The starting design is a 120-residue nanobody modelled against a protein from Bacilli that contains an HxlR-type helix-turn-helix domain.

Target sequence: MQMIQGKWKIMIMFKLNEPGQHRFGELERHIQDVSHKTLTNQLRQLEDDGLIARHDFQTAEPHVEYELTDNGKSIMPVLDAICDWGDTHVDPKLIDRSLCDE

Starting nanobody: QVQLQESGGGSVQAGGSLRLSCVASGSISSILTMDWYRQAPGKQRELVAGITSKGYTRYGDFVKGRFTISRDNAKNTVYLQMDSLKPEDTAVYYCAADVQDPDGDWGYYWGHGTQVTVSS

Predicted starting complex, target first:
Amino acid sequence: MQMIQGKWKIMIMFKLNEPGQHRFGELERHIQDVSHKTLTNQLRQLEDDGLIARHDFQTAEPHVEYELTDNGKSIMPVLDAICDWGDTHVDPKLIDRSLCDE
Amino acid sequence: QVQLQESGGGSVQAGGSLRLSCVASGSISSILTMDWYRQAPGKQRELVAGITSKGYTRYGDFVKGRFTISRDNAKNTVYLQMDSLKPEDTAVYYCAADVQDPDGDWGYYWGHGTQVTVSS
């Protein structure tokens, strides 16, 4: 079962779907209990899968942001539908609420 | 340590072509994304193209189909074929990559850059 491998990725994608600028520190603070190393690995995997993009602004201070790609944005309605289906058809005690926390 | 070395830069006339190469070497277990950025004097560095280890590509809007990124995973090398070059493409082009070392740690590394100059 790959649910655990997808847990952090789903949370990251929901956070990046919100308006605004998304830096590493913001993501780390938002996603409870994720380690720095785990978040780094998940972001890199999402980028490698073509779902998010990393942008290095090269300002006077280090400034890297993350955003959903067009592919990443296109999957969000599917993730929303899965969460809506789960809320309707699955015992709430059996659903990992953090995966659908928007 | 990890080193990225660009090559293939130079001067060409408008409408010409250049092919850039970048080789990653050093303590490398794997490489995920490889990217090309460019920076002209007085401007911010901007993404030209990127390619993931799985072959997904992305391009800056200014490319408009004129450039093609590719990679050879066996050689840890990324290429940028630049066709229909314009004077506004004049910049230093930088290679960058997400690299995993043998200890499992990730780093995002930058090359030193190669100058591309396009004359009218």
């Amino acid at each position: 079962m790959q649910m655990i491998q997808g847990k952090w990725k789903i949370m990251i994608m929901f956070k990046l779907n919100e308006p605004g600028q998304h830096r590493f520190g913001e993501l780390e603070r938002h996603i409870q209990d994720v380690s720095h190393k785990t978040l780094t690995n998940q972001l890199r995997q999402l980028e490698d899968d073509g779902l998010i993009a990393r942008h290095d602004f090269q300002t006077a201070e280090p400034h890297v942001e993350y955003e959903l790609t067009d592919n990443g944005k296109s999957i969000m309605p599917v993730l929303d539908a899965i969460c809506d289906w789960g809320d309707t058809h699955v015992d709430p005690k059996l659903i990992d609420r953090s995966l659908c926390d928007e | 340590q990890v080193q990225l070395q660009e090559s293939g830069g130079g001067s060409v006339q408008a409408g010409g072509s250049l092919r850039l190469s970048c080789v990653a070497s050093g303590s490398i277990s794997s490489i995920l994304t490889m990217d090309w950025y460019r920076q002209a004097p007085g401007k911010q560095r901007e993404l030209v193209a990127g390619i993931t280890s799985k072959g997904y590509t992305r391009y800056g809007d200014f490319v408009k189909g004129r450039f093609t990124i590719s990679r050879d995973n066996a050689k840890n090398t990324v290429y940028l074929q630049m066709d229909s070059l314009k004077p506004e493409d004049t910049a230093v082009y930088y290679c960058a990559a997400d690299v995993q070392d043998p200890d499992g740690d990730w780093g995002y590394y930058w090359g030193h850059g190669t100058q591309v100059t396009v004359s009218s």

Residues are numbered sequentially along each chain, without an antibody numbering scheme. The nanobody sits against a target helix bearing Arg44, Glu47, Asp48 and Asp49, and extends over the adjoining strand at Arg54 and Asp56. Its CDR1 lies on the helix, CDR2 gathers around the acidic end, CDR3 meets the two arginines, and framework residues reach the strand and the loop beyond.

All structures here are computed, as is every judgement that a mutation strengthens, weakens or maintains binding. Each mutant is compared with the parent sequence, meaning the best design up to that point.

## Gly107 to Trp

Mutating Gly107 to Trp in CDR3 is predicted to be deleterious. The glycine only grazes the target's Arg44, and the mutant cannot be placed reliably on the target. The indole may be too bulky for this part of the loop.

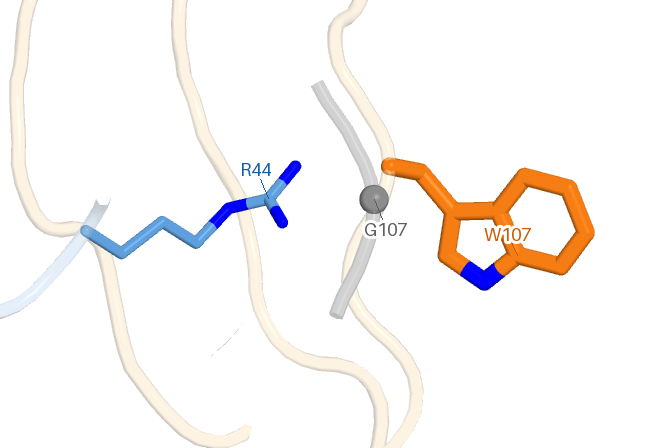
Gly107 to Trp near Arg44, with the old side chain in gray, the new one in orange and target residues in blue. These views use one predicted model apiece and draw its polar contacts as dashes; the text goes by what most predictions agree on, which may be fewer bonds.

## Thr52 to Tyr

With Thr52 changed to Tyr in CDR2, predicted affinity falls. The threonine rests against the target's Asp48 and hydrogen-bonds to its backbone. The mutant's binding mode is uncertain, but so close an approach plausibly leaves no room for a ring.

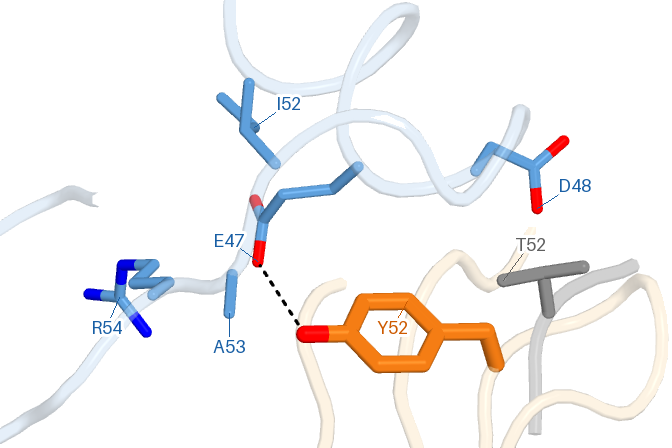
Thr52 to Tyr, with target residues Glu47, Asp48 and Arg54.

## Tyr56 to Pro

The CDR2 mutant Tyr56 to Pro underperforms in silico. Tyrosine covers the target's Asp49 and Gly50, where the absence of a glycine side chain should let a flat ring lie close. Proline yields no dependable complex, perhaps because it removes that surface and constrains the backbone.

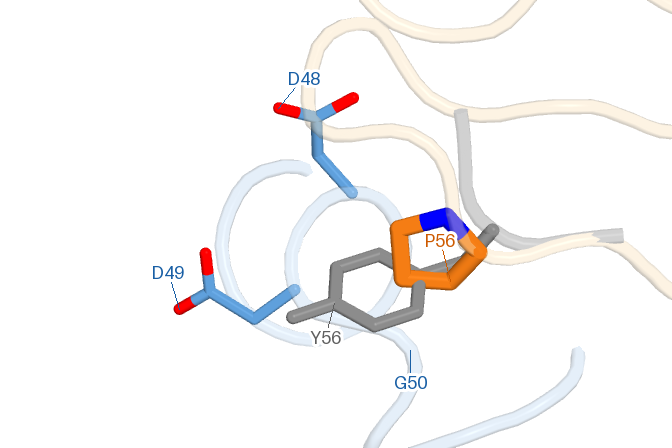
Tyr56 to Pro beside the target's Asp48, Asp49 and Gly50.

## Arg58 to Pro

Arg58 to Pro, also in CDR2, is inferior by the score. The arginine forms a salt bridge with the target's Glu47 and a hydrogen bond to the backbone of target Arg54. Proline can supply neither, a likely reason for the decline, although the mutant's placement is unresolved.

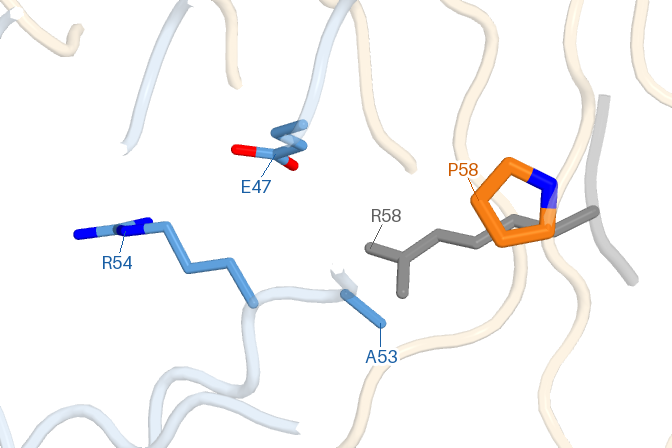
Arg58 to Pro, with Glu47, Ala53 and Arg54 of the target.

## Tyr108 to Ile

Replacing Tyr108 with Ile in CDR3 is predicted to be neutral. Both side chains lie against the target's Arg54, suggesting that nonpolar bulk suffices without an aromatic ring. The parent sequence keeps its tyrosine.

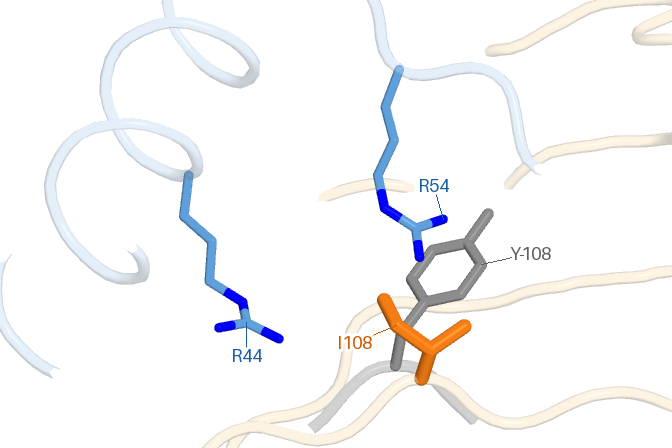
Tyr108 to Ile near the target's Arg44 and Arg54.

## Gly107 to Pro

Gly107 to Pro leaves predicted affinity about the same. Glycine has only a marginal contact with the target's Arg44 to lose, but the mutant has no trustworthy modelled orientation, so this apparent tolerance is doubtful. The mutation is not retained.

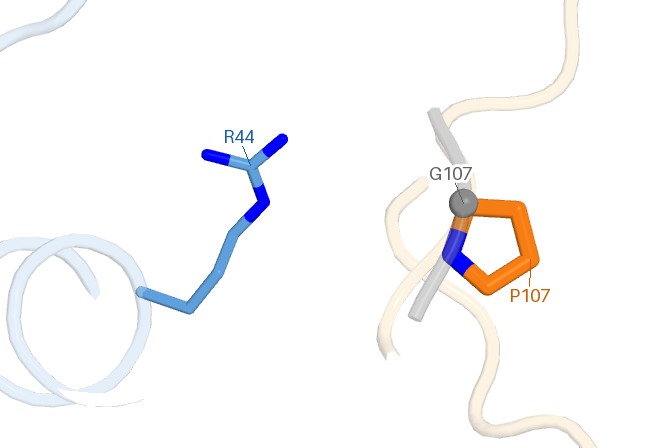
Gly107 to Pro, shown with the target's Arg44.

## Gly107 to Glu

The Gly107 to Glu mutant performs on a par with the parent sequence in silico. Despite its complementary charge, glutamate merely brushes the target's Arg44, as glycine does, and forms no salt bridge. The position appears peripheral, and glycine stays.

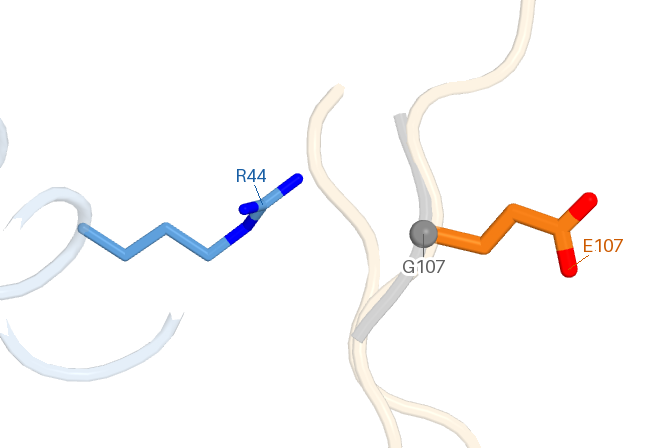
Gly107 to Glu alongside Arg44 of the target.

## Trp106 to Leu

Changing Trp106 to Leu in CDR3 is predicted to be neutral. Leucine takes over the packing against the target's Arg44, which the nanobody's Tyr108 now also reaches. The target's Asp48 gains a hydrogen bond from the backbone of nanobody Thr33 and a salt bridge with nanobody Lys54. These additions bring no net advantage, and the parent sequence stands.

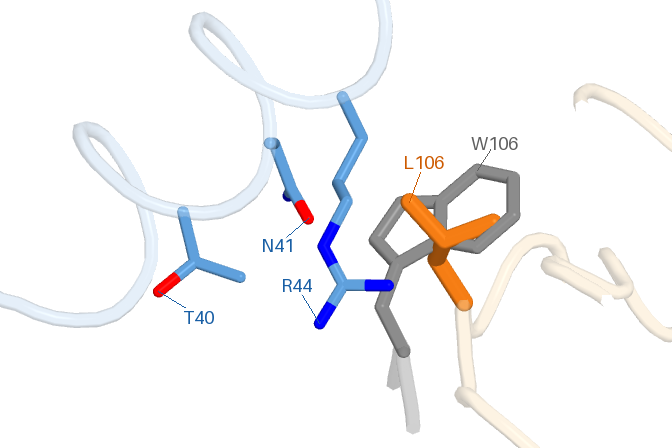
Trp106 to Leu, with target residues Thr40, Asn41 and Arg44.

## Ser53 to Arg

Ser53 to Arg in CDR2 is roughly equivalent by the score. Serine hydrogen-bonds to the target's Asp48 through both backbone and side chain. Arginine substitutes a salt bridge, and the nanobody's Lys54 settles against the same aspartate, but its Arg58 loses the salt bridge to target Glu47. Gains and losses seem to cancel, and serine is kept.

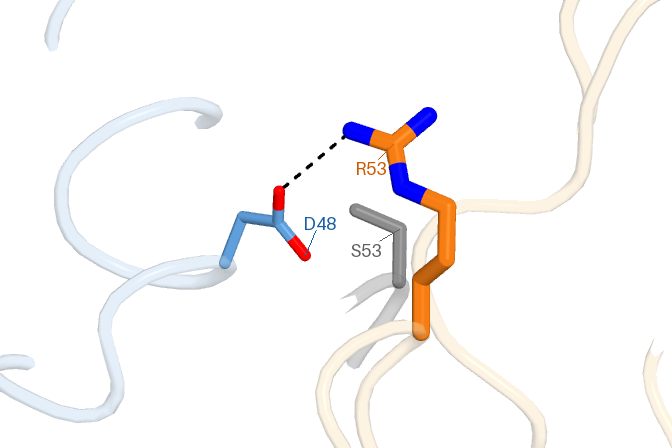
Ser53 to Arg at the target's Asp48.

## Trp106 to Thr

When Trp106 becomes Thr, predicted affinity falls. Tryptophan and leucine both pack against the target's Arg44, whereas threonine gives no convincing bound structure. A short, polar side chain probably cannot cover enough of the arginine.

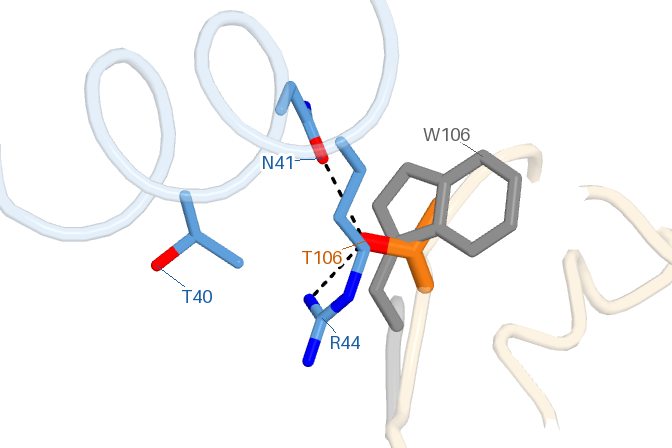
Trp106 to Thr near Thr40, Asn41 and Arg44 of the target.

## Asp98 to Trp

Asp98 to Trp in CDR3 is predicted to be beneficial. The aspartate lies against the target's Arg44 and forms a salt bridge with it, but is also close to the like-charged Glu47. Tryptophan gives up the bridge, packs against target Arg44 and Arg54, and hydrogen-bonds to Glu47. The nanobody's Thr33 also gains backbone and side-chain hydrogen bonds to target Asp48.

The indole seems well matched to this mixed-charge patch, since its face suits arginine and its NH can donate to a carboxylate that aspartate would repel. This mutant becomes the parent sequence.

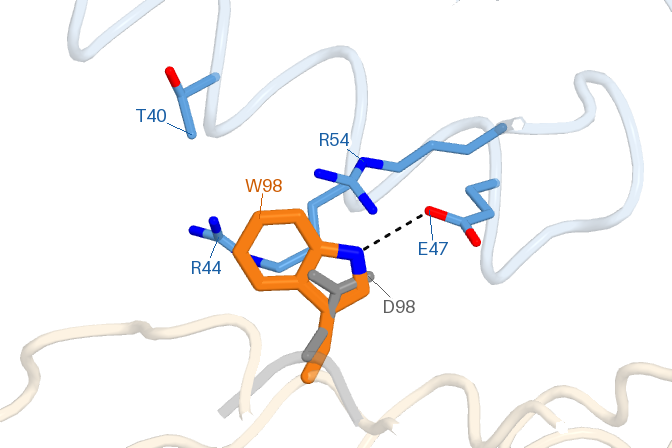
Asp98 to Trp among the target's Thr40, Arg44, Glu47 and Arg54.

## Tyr108 to Asp

Tyr108 to Asp underperforms in silico. Aspartate might in principle pair with the target's Arg54, on which the tyrosine rests, yet no reliable complex emerges. Given the tolerance of isoleucine, the position probably needs nonpolar surface, and the target's nearby Asp56 may also repel an acid.

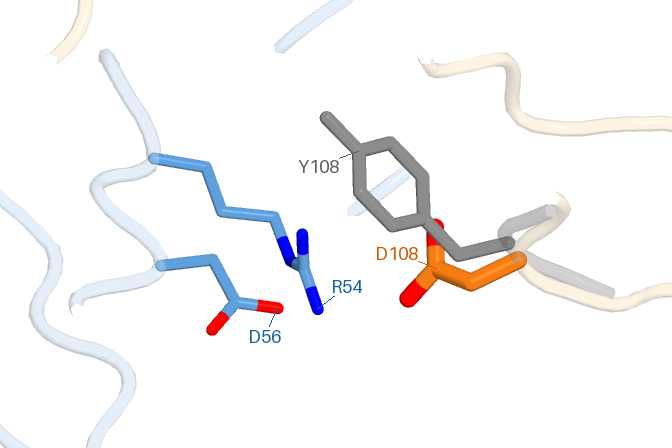
Tyr108 to Asp, laid onto the earlier design's pose, with target Arg54 and Asp56.

## Thr33 to Pro

Mutating Thr33 to Pro in CDR1 lowers predicted affinity. Threonine packs against the target's Glu47 and hydrogen-bonds to Asp48 through backbone and side chain. Proline touches both residues but has neither an amide hydrogen nor a hydroxyl, and the lost hydrogen bonds are the likely cost.

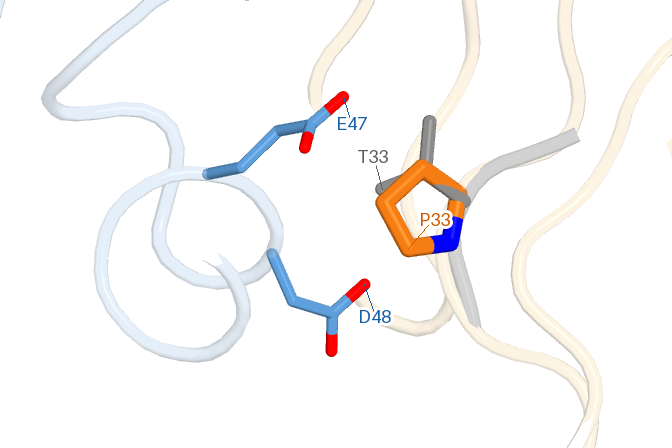
Thr33 to Pro against the target's Glu47 and Asp48.

## Leu32 to Glu

Leu32 to Glu in CDR1 is predicted to be strongly deleterious. Leucine lies against the target's Arg44 and Asp48. The mutant cannot be positioned with confidence, but repulsion from Asp48 may outweigh any attraction to the arginine.

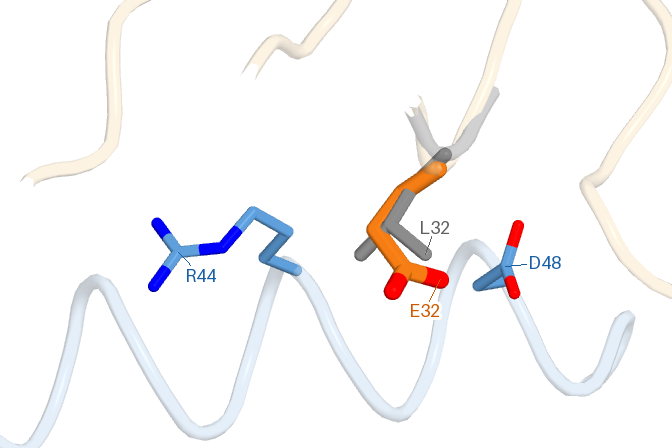
Leu32 to Glu, overlaid on the earlier design's pose, with target Arg44 and Asp48.

## Tyr56 to Asp

Predicted affinity falls sharply with Tyr56 to Asp, and the mode of binding becomes unclear. Like proline, aspartate removes the ring that covers the target's Asp49 and Gly50. It also brings negative charge to the acidic end of the helix, which may account for the size of the loss.

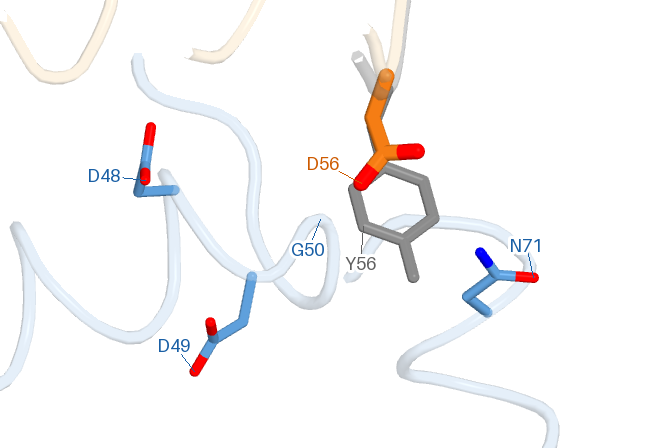
Tyr56 to Asp, laid onto the earlier design's pose, with the target's Asp48, Asp49, Gly50 and Asn71.

## Thr52 to Ser

The Thr52 to Ser mutant is superior by the score. Serine preserves both the packing on the target's Asp48 and the hydrogen bond to its backbone, so the contacts do not explain the gain. A tight site that prefers a small residue would fit both this result and that of tyrosine. Ser52 joins Trp98 in the parent sequence.

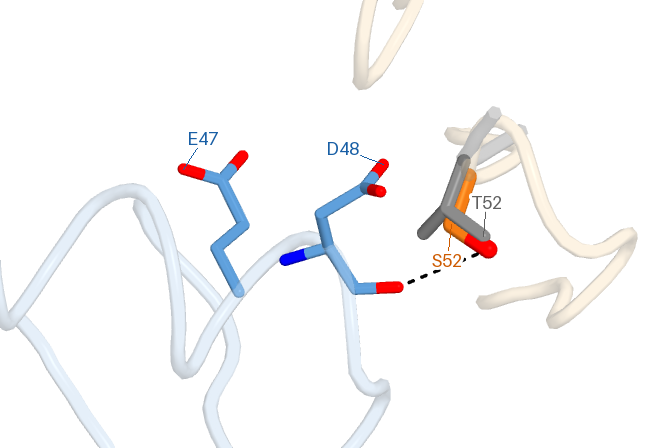
Thr52 to Ser beside Glu47 and Asp48 of the target.

## Ser53 to Lys

Ser53 to Lys underperforms by a wide margin in silico. Serine's hydrogen bonding to the target's Asp48 gives way to an ill-defined complex. Length and positive charge alone cannot explain this, because arginine is tolerated, albeit in an earlier parent sequence. Lysine may be less able to replace the hydrogen bonds.

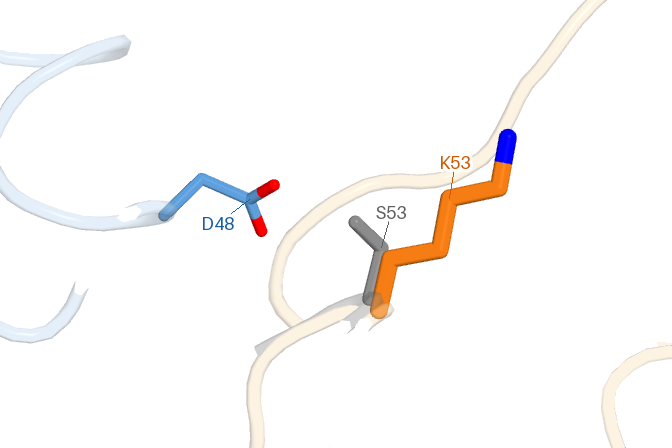
Ser53 to Lys, superimposed on the earlier design's pose, with the target's Asp48.

## Leu32 to Gly

With Leu32 mutated to Gly, predicted affinity rises. Leucine's packing against the target's Arg44 and Asp48 dwindles to a glancing contact with Asp48, while the nanobody's Trp98 now reaches target Thr40. Removing the side chain may let the tryptophan seat more fully, whereas glutamate keeps bulk there and adds charge. Gly32 is carried into the parent sequence.

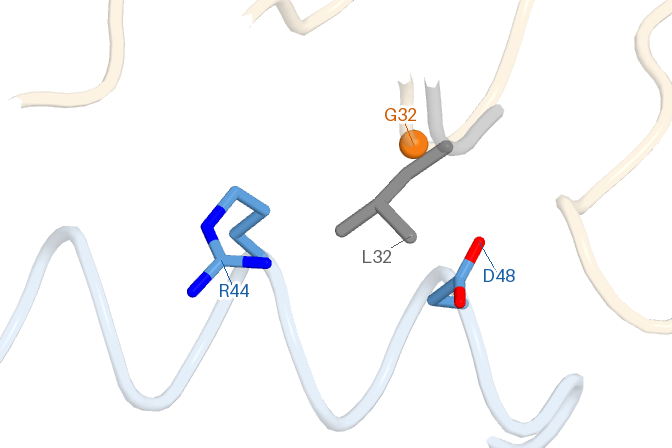
Leu32 to Gly near the target's Arg44 and Asp48.

## Trp98 to Phe

Trp98 to Phe is predicted to be deleterious. Phenylalanine still lies against the target's Arg44 and Arg54, but neither reaches Thr40 nor hydrogen-bonds to Glu47. The nanobody's Thr33 also loses its hydrogen bonds to target Asp48, and its Trp110 loses contact with target Gln58. The indole's size and NH thus appear to matter beyond aromaticity alone, and tryptophan is retained.

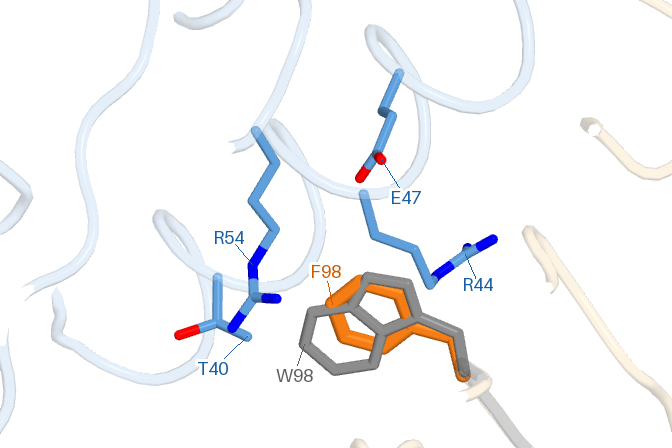
Trp98 to Phe, with target residues Thr40, Arg44, Glu47 and Arg54.

## The final design and the target's preferences

The best design combines Leu32 to Gly, Thr52 to Ser and Asp98 to Trp. It far outperforms the starting nanobody in silico, although its predicted interface is only moderately confident.

Final nanobody: QVQLQESGGGSVQAGGSLRLSCVASGSISSIGTMDWYRQAPGKQRELVAGISSKGYTRYGDFVKGRFTISRDNAKNTVYLQMDSLKPEDTAVYYCAAWVQDPDGDWGYYWGHGTQVTVSS

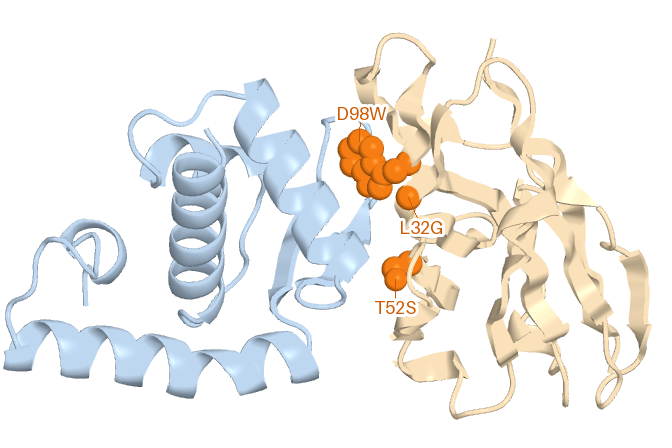
The final complex, with the target in pale blue, the nanobody in pale orange and the side chains that differ from the start as orange spheres.

At the acidic end of the target helix, the predictions favor compact hydrogen-bonding residues, with nanobody Thr33, Ser52 and Ser53 all engaging Asp48. Around them, the nanobody's Tyr56 covers target Asp49 and Gly50, and its Lys54 and Arg58 pair with target Asp49 and Glu47, respectively. Framework residues Tyr37, Gln44, Arg45 and Trp110 extend the interface over target Asp56 to Gln58, though none is tested by mutation.

Over the target's Arg44 and Arg54, the predictions favor broad, largely nonpolar side chains. Tryptophan is the best residue tried at nanobody position 98, where it spans both arginines and bonds to Glu47, and it is best accompanied by glycine at 32. Position 106 accepts tryptophan or leucine, and 108 accepts tyrosine or isoleucine.

The nanobody changes to avoid, on these predictions, are acids at 32, 56 and 108, large rings at 52 and 107, proline at 33, 56 and 58, lysine at 53 and threonine at 106. Although this face of the target is highly charged, the computed results favor close fit and well-placed hydrogen bonds over simply adding an opposite charge.